Varying an antibody Fv against a bS18 acetyltransferase

A tyrosine on a beta strand, with a helix lying nearby, was the landmark of the site examined here. It belonged to the target, the [ribosomal protein bS18]-alanine N-acetyltransferase from Bacillota, and the binder was an antibody Fv. All structures were predicted, and every verdict on binding came from a computed assessment of their interfaces rather than from measurement.

Target sequence: MNGRPWRYSDLPAIAALEKECFSDPWNHRALAESFLSGHFYGSLLEEDNAVVAYGGVSVFGEDAEVQLIGVSEMYRRCGRGGRVLEDLLAIAGEKGARRVFLEVRVSNSPAIMLYLRHGFDGLYARSRYYADGEDAVVMMKELV

Starting Fv: VH: QVQLQESGPGLVKPSQTLSLTCSFSGFSLSTISLQVGWIRQPSGKGLEWLAYIRWMDEKFYNPSLKSRLTISKDTSKNQVSLKITSVTAADTAVYFCARELLIAIQYWGQGTLVTVSS VL: DIQMTQSTSSLSASVGDRVTITCRASQRIHLFLAWYQQKPGKAVKLLIYYYEFLASGVPSRFSGSGSGTDYTLTISSLQQEDFATYFCQQNLSYPLTFGQGTKLEIK

Modelled complex:
């Protein structure tokens, strides 16, 4: 199972998965704006002709930010999030990034564990970052 | 190899200002992933976190002590300093400096004892 | 502030024993839990971060577990050098707070 870049035609499926995965999902317009920006790169995994995992990274000079990463509920805990994350880190490095950042809900322990296993460190918390008042952990990985 | 070394006065009189300095080797304070903090341990008691400073100038203080604490850095010397004003006997402790991440206090100094006594 | 409690202040054990030290938080800490080892006259050493991740250079006989408010440090086969005081610490919110410590002594 290999990841591939997003196509514009994937955006409806990714938007549907966002609603499945998150209480504050990206909508189709936000996905389209990022996809067309020229500094955002998406990767996804397919199984049985359906998107099962997806993610996107923005790159600005030596800094990159993982903007989103999601896995269909049916396929969670099978390494799909890790595979997408590896693809995004490889893309960021190829585009010249030396540091990759992300934000994650403090309650999202599975995601935090995934990031720690992939060499991210927790930098600090952003108080009441999410619309429902939950804090975010800001995490960063240095690329070699 | 990462090393941290505390330097302090040993003895301070009540009502005076306690000044501590932490000197580092084996890493740069210019990375955004690192914080330097201070923790203390009164004799026979638990550990109390005091403050941190990031190289990007963000500071945070323990709220119970905030009015008496000042943390600062000297970038040319790879040093971080802590001042505690208006000390009392309750400030007698071993003071540790440490390199911190959000998820862990990675490296600790050996500690320096400060005694507040007339 | 989040209070951390280690209900056992002292524990006696022999070399080769399996030892378990417990820690409880006053509220959920979302696995933001670290364990430290302190020996007299030595710098404090990080053992475990984010409840179960071993710090660099820490022997595999140390392990961490837990969830919610209840966390455990386990030493699977105690060695002579493991006699020390062990502290848990939450790092979900500032101020960072520590358990009172559990002193592990030779039986």
């Amino acid at each position: 199972m290999n990841g591939r870049p997003w196509r514009y035609s994937d955006l409806p499926a990714i938007a549907a998965l966002e609603k499945e995965c998150f209480s504050d999902p990206w909508n189709h317009r936000a996905l389209a704006e990022s996809f067309l920006s020229g500094h955002f790169y998406g990767s996804l995994l397919e199984e049985d002709n359906a998107v099962v995992a997806y993610g996107g990274v923005s790159v600005f000079g030596e800094d990159a930010e993982v903007q989103l990463i999601g896995v269909s509920e049916m396929y969670r805990r099978c390494g799909r999030g890790g595979r997408v994350l590896e693809d995004l880190l490889a893309i960021a490095g190829e585009k010249g990034a030396r540091r990759v950042f992300l934000e994650v809900r403090v309650s999202n322990s599975p995601a935090i564990m995934l990031y720690l296993r992939h060499g991210f460190d927790g930098l600090y918390a952003r108080s009441r970052y999410y619309a429902d008042g939950e804090d975010a952990v800001v995490m960063m990985k240095e690329l070699v | 190899q990462v090393q941290l070394q505390e330097s302090g006065p040993g003895l301070v009189k009540p009502s005076q200002t306690l000044s501590l300095t932490c000197s580092f080797s084996g890493f740069s304070l210019s990375t955004i992933s690192l914080q330097v903090g201070w923790i203390r341990q009164p004799s026979g008691k638990g550990l109390e976190w005091l403050a941190y400073i990031r190289w990007m100038d963000e500071k945070f203080y323990n709220p119970s002590l905030k009015s008496r604490l000042t943390i600062s850095k000297d970038t040319s010397k790879n040093q971080v300093s802590l001042k505690i004003t208006s000390v009392t006997a309750a400030d007698t402790a071993v003071y540790f400096c440490a390199r911190e991440l959000l998820i862990a206090i990675q490296y600790w100094g050996q500690g320096t004892l400060v005694t507040v006594s007339s | 502030d989040i209070q951390m409690t280690q209900s056992t202040s002292s524990l006696s054990a022999s070399v080769g024993d399996r030892v378990t030290i417990t820690c409880r938080a006053s509220q959920r800490i979302h696995l933001f839990l670290a364990w430290y080892q302190q020996k007299p006259g030595k710098a404090v050493k990080l053992l475990i971060y984010y409840y179960e991740f071993l710090a660099s250079g820490v022997p595999s006989r140390f392990s961490g577990s837990g969830s919610g408010t209840d966390y455990t440090l386990t030493i699977s086969s105690l060695q002579q050098e493991d006699f020390a005081t062990y502290f848990c610490q939450q790092n979900l919110s500032y101020p960072l707070t520590f358990g009172q410590g559990t002193k592990l002594e030779i039986k």

HC and LC denote the binder's heavy and light chains, each numbered sequentially rather than by an antibody scheme. Each candidate was made from the current lead and compared with it. The starting Fv, which was the first lead, could not be placed reliably on the target, so its contacts were unknown.

The first candidate carried HC L102P in CDR-H3, exchanging a leucine for a residue that restricts the backbone and lacks an amide hydrogen. The mutation was predicted to impair binding. The placement remained uncertain, so no particular contact could be blamed.

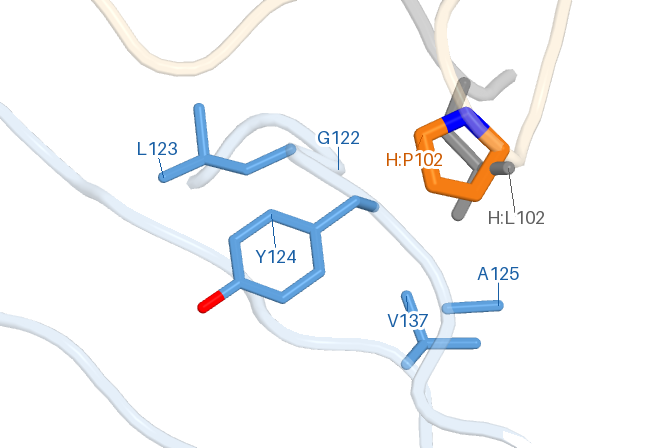
HC L102P is shown with the old side chain in gray, the new one in orange, and target G122, L123, Y124, A125 and V137 in blue. The close-ups each come from a single predicted structure, whose polar contacts are dashed; the text goes by what most predictions agree on, which may be fewer bonds.

The second candidate combined LC H30Y, a larger ring in CDR-L1, with LC Y50I, which traded a ring for a branched aliphatic side chain in CDR-L2. Predicted binding was impaired. With no dependable model of the complex, the cause stayed open.

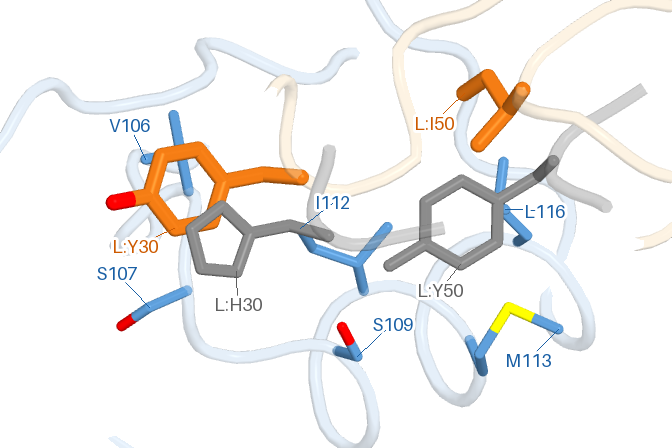
LC H30Y and LC Y50I are shown with target V106, S107, S109, I112, M113 and L116.

Next, LC Y50I was paired with HC L102I, which kept the CDR-H3 side chain hydrophobic but moved its branch point toward the backbone. This pair was also predicted to impair binding, and it gave no trustworthy contacts. Although two candidates had now shared LC Y50I, neither isolated it.

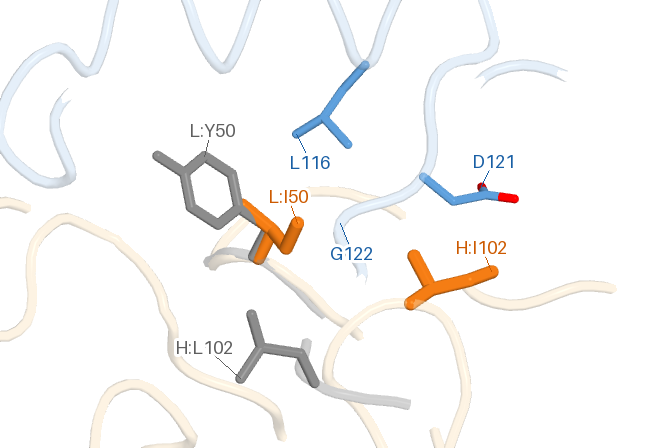
HC L102I and LC Y50I are shown with target L116, D121 and G122, the old binder superimposed on the new pose.

In the fourth candidate, HC Q35W replaced a polar amide in CDR-H1 with a bulky indole, and LC L31K replaced a CDR-L1 leucine with a positive charge. Together they impaired modelled binding. The unresolved pose could not show whether bulk or charge was responsible.

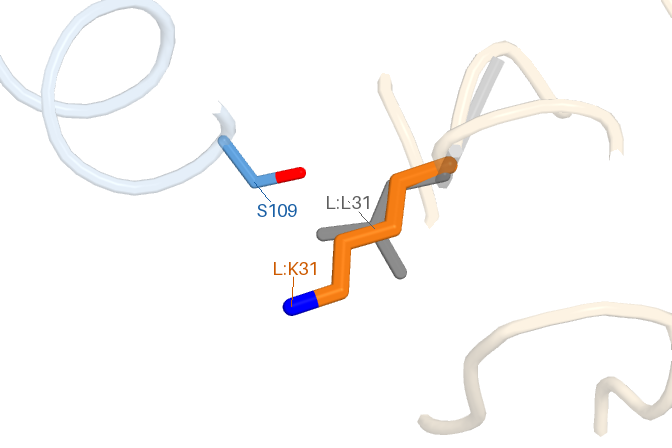
LC L31K is shown with target S109.

HC I103Y then brought an aromatic ring into CDR-H3, alongside the conservative LC L92I in CDR-L3. The prediction was for impaired binding, again without a reliable interface to explain it.

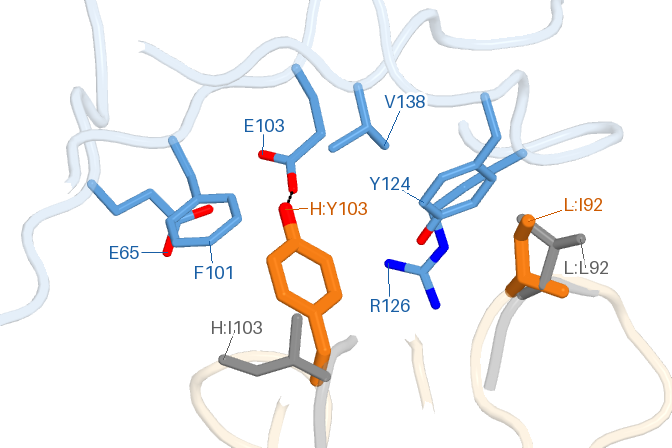
HC I103Y and LC L92I are shown with target E65, F101, E103, Y124, R126 and V138, the old binder superimposed on the new pose.

The sixth candidate, HC L102D, put a short, negatively charged side chain in place of the CDR-H3 leucine. It was predicted to impair binding. Its contacts were uncertain, but the results with proline, isoleucine and aspartate together hinted that leucine's particular shape suited this position.

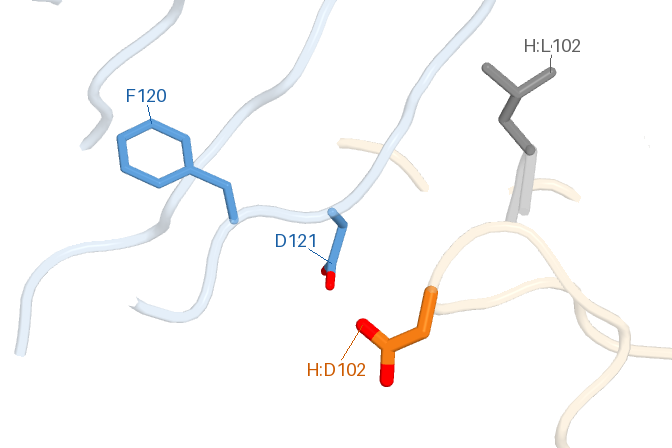
HC L102D is shown with target F120 and D121, the old binder superimposed on the new pose.

LC Y50V, made alone, removed the ring and hydroxyl of the CDR-L2 tyrosine. Computed binding was impaired. No dependable pose emerged, although one reading consistent with both valine and isoleucine was that smaller aliphatic residues substituted poorly for this tyrosine.

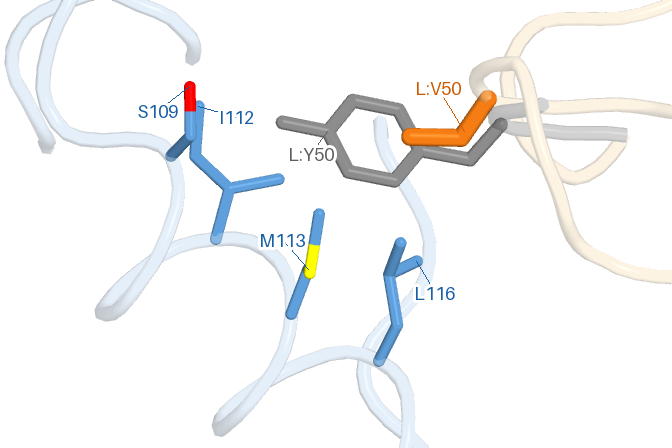
LC Y50V is shown with target S109, I112, M113 and L116.

The eighth candidate added a ring to CDR-H1 through HC Q35F and took one from CDR-L2 through LC Y51V. The exchange was predicted to impair binding, and the model was too uncertain to supply a reason.

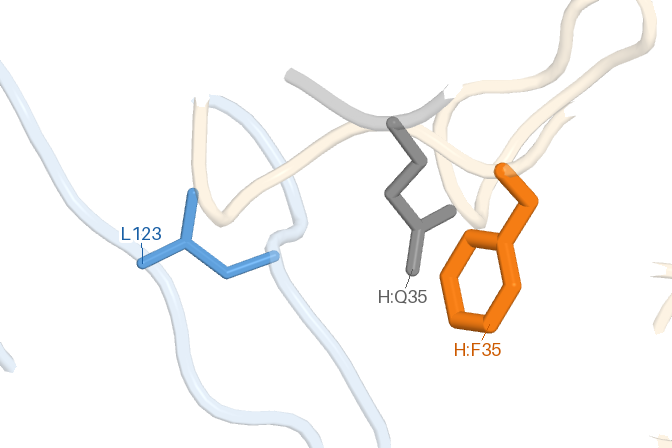
HC Q35F is shown with target L123.

HC L102D was then combined with LC L92F, a larger hydrophobic side chain in CDR-L3. This combination impaired predicted binding and left the placement unresolved. The starting Fv thus remained the current lead, with none of the preceding mutations carried forward.

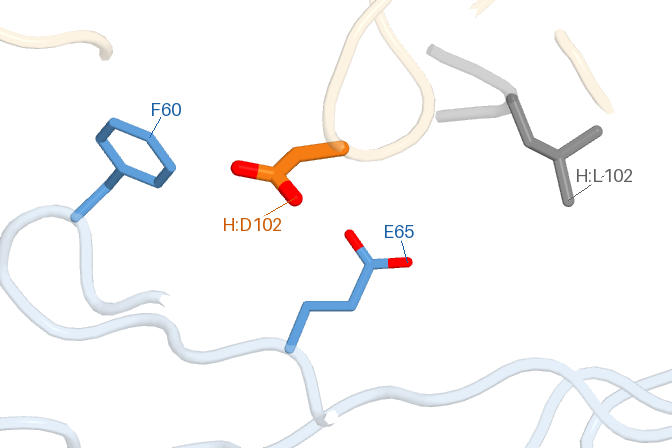
HC L102D is shown with target F60 and E65, the old binder superimposed on the new pose.

The tenth candidate, HC S33G, removed a small polar side chain from CDR-H1. It was predicted to improve binding greatly and became the current lead. The Fv now adopted a credible pose, in which HC G33 only grazed target L123 and the landmark tyrosine, target Y124. Because glycine offered so little contact of its own, the benefit was probably indirect: it may have made room for the target strand or allowed a loop conformation that serine disfavored.

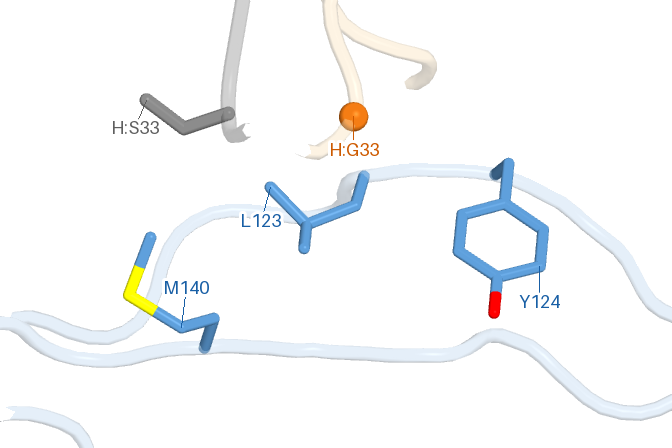
HC S33G is shown with target L123, Y124 and M140.

On that background, HC L101K and HC I103L were made together in CDR-H3. HC L101 had rested against target D121, and HC I103 against target G122. A large improvement in binding was predicted, and both mutations entered the current lead. HC K101 formed a salt bridge with target D121, while HC L103 kept the contact with target G122 and also reached target L116 on the helix. Between them, HC L102 gained packing against target G122 but lost its backbone hydrogen bonds to target G122 and L123. A complementary charge and broader hydrophobic contact plausibly outweighed that loss, though neither mutation could be credited separately.

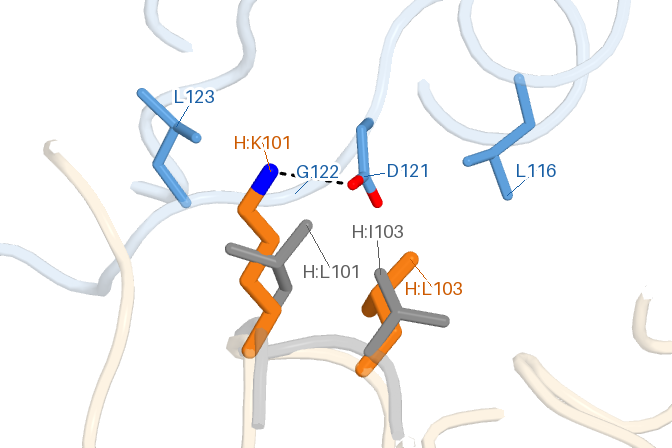
HC L101K and HC I103L are shown with target L116, D121, G122 and L123.

The twelfth candidate made CDR-L1 more polar through LC L31N and LC F32S. LC L31 had touched target S109, and the ring of LC F32 had nestled among target V106, I112 and V137. The pair was predicted to impair binding severely and was set aside. The Fv shifted to a different pose, with LC N31 making no lasting contact and LC S32 lying against target Y124. Serine was probably too small and polar to cover the hydrophobic patch, although losing the leucine may also have mattered.

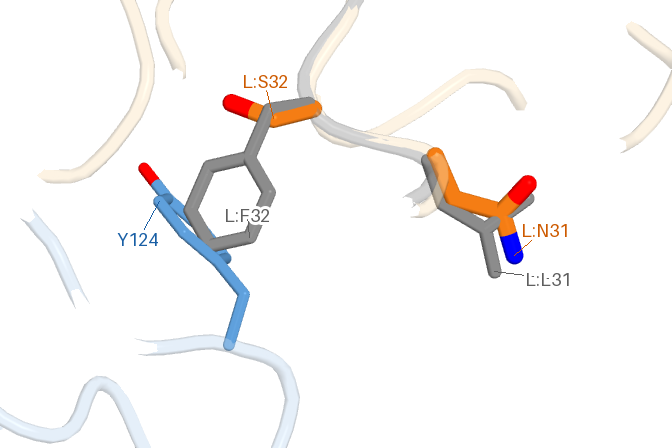
LC L31N and LC F32S are shown with target Y124, the old binder superimposed on the new pose.

HC M56D in CDR-H2 and HC E100A in CDR-H3 came next, at positions where neither original residue touched the target consistently. The mutations were predicted to improve binding, and this candidate became the current lead. Neither new residue made a stable contact either, so direct interactions did not explain the gain. Elsewhere, HC K101 gained contact with target L123, and HC L102 exchanged its packing against target G122 and L123 for restored backbone hydrogen bonds to both. Removing the glutamate may have let CDR-H3 settle along the strand, but its effect could not be separated from that of HC M56D.

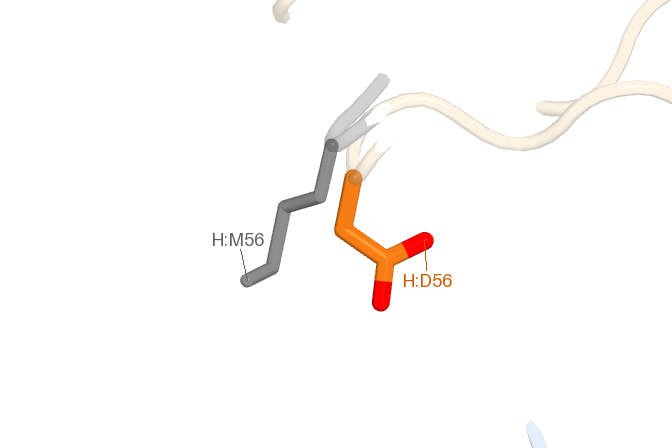
HC M56D is shown, with no target residue near enough to be drawn.

The fourteenth candidate joined HC I32L in CDR-H1 with LC Y50N. HC I32 had lain against target L123 and Y124, while LC Y50 had hydrogen-bonded to target S109 and covered target I112, M113 and L116. Predicted binding was greatly impaired, and the current lead stood. HC L32 touched target F101 and L123 but no longer Y124, and LC N50 retained only target L116. A new backbone hydrogen bond from LC H30 to target S109 and a contact between LC L31 and target M113 did not compensate. Like valine and isoleucine, asparagine probably lacked the reach to span the helix face, though the HC mutation may have shared the blame.

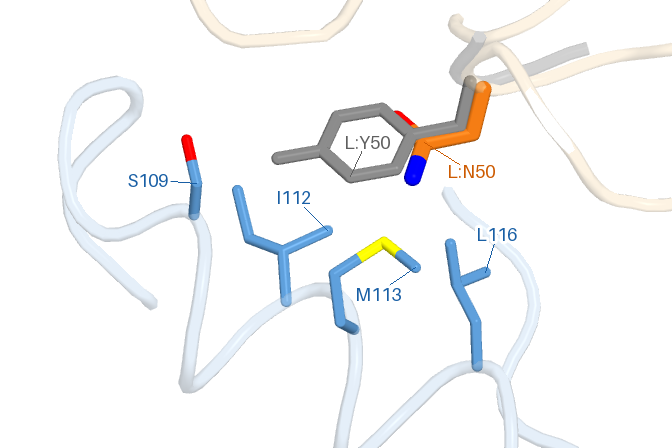
LC Y50N is shown with target S109, I112, M113 and L116.

HC Q106N shortened a CDR-H3 glutamine that had only brushed target D121. Binding was predicted to be essentially unchanged, and the mutation was not kept. The asparagine made no persistent contact, suggesting that the original marginal one had contributed little.

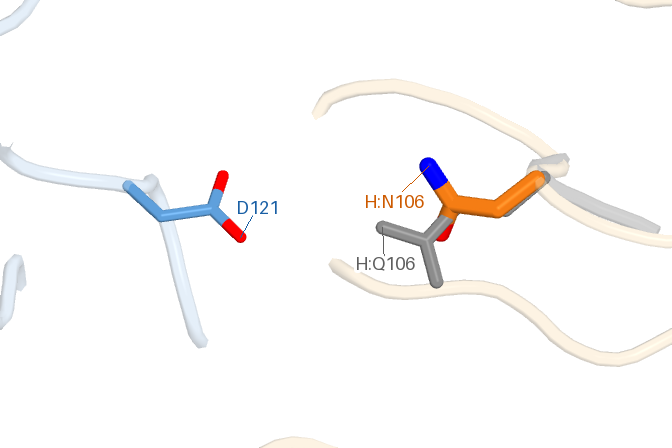
HC Q106N is shown with target D121.

The best design overall was therefore the thirteenth candidate, carrying HC S33G, M56D, E100A, L101K and I103L with an unaltered LC. Its interface was modelled with confidence, and its predicted binding was far better than that of the starting Fv.

Final Fv: VH: QVQLQESGPGLVKPSQTLSLTCSFSGFSLSTIGLQVGWIRQPSGKGLEWLAYIRWDDEKFYNPSLKSRLTISKDTSKNQVSLKITSVTAADTAVYFCARAKLLAIQYWGQGTLVTVSS VL: DIQMTQSTSSLSASVGDRVTITCRASQRIHLFLAWYQQKPGKAVKLLIYYYEFLASGVPSRFSGSGSGTDYTLTISSLQQEDFATYFCQQNLSYPLTFGQGTKLEIK

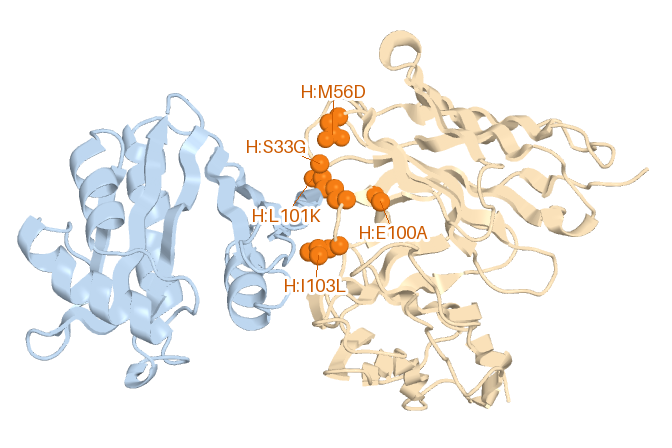
The whole final complex is shown with the target in pale blue, the binder in pale orange, and the side chains that differ from the start as orange spheres.

The predictions favored a binder that engaged both the target's strand and its neighboring helix. Along the strand, this meant a positive charge at HC 101 facing target D121, and a leucine at HC 102 that paired its backbone with target G122 and L123 while contacting target Y124, A125 and V137. A leucine at HC 103 bridged to the helix, and HC I32, R54 and W55 gathered around target Y124. Glycine was strongly preferred to serine at HC 33, and HC D56 and A100 were favored as a pair despite lacking steady contacts.

On the helix side, the predictions favored large, mostly aromatic side chains: LC F32 on target V106, I112 and V137, LC Y50 across the helix face with a hydrogen bond to target S109, and LC Y51 and F53 around target M113. LC E52 supplied a negative charge opposite target R117, while LC H30, L31 and L92 touched target S107, S109 and V106, respectively. The changes to avoid, allowing that several were tested only in pairs or without a reliable pose, were shrinking LC Y50, making LC L31 and F32 small and polar, replacing HC L102, and placing a bulky ring at HC 35.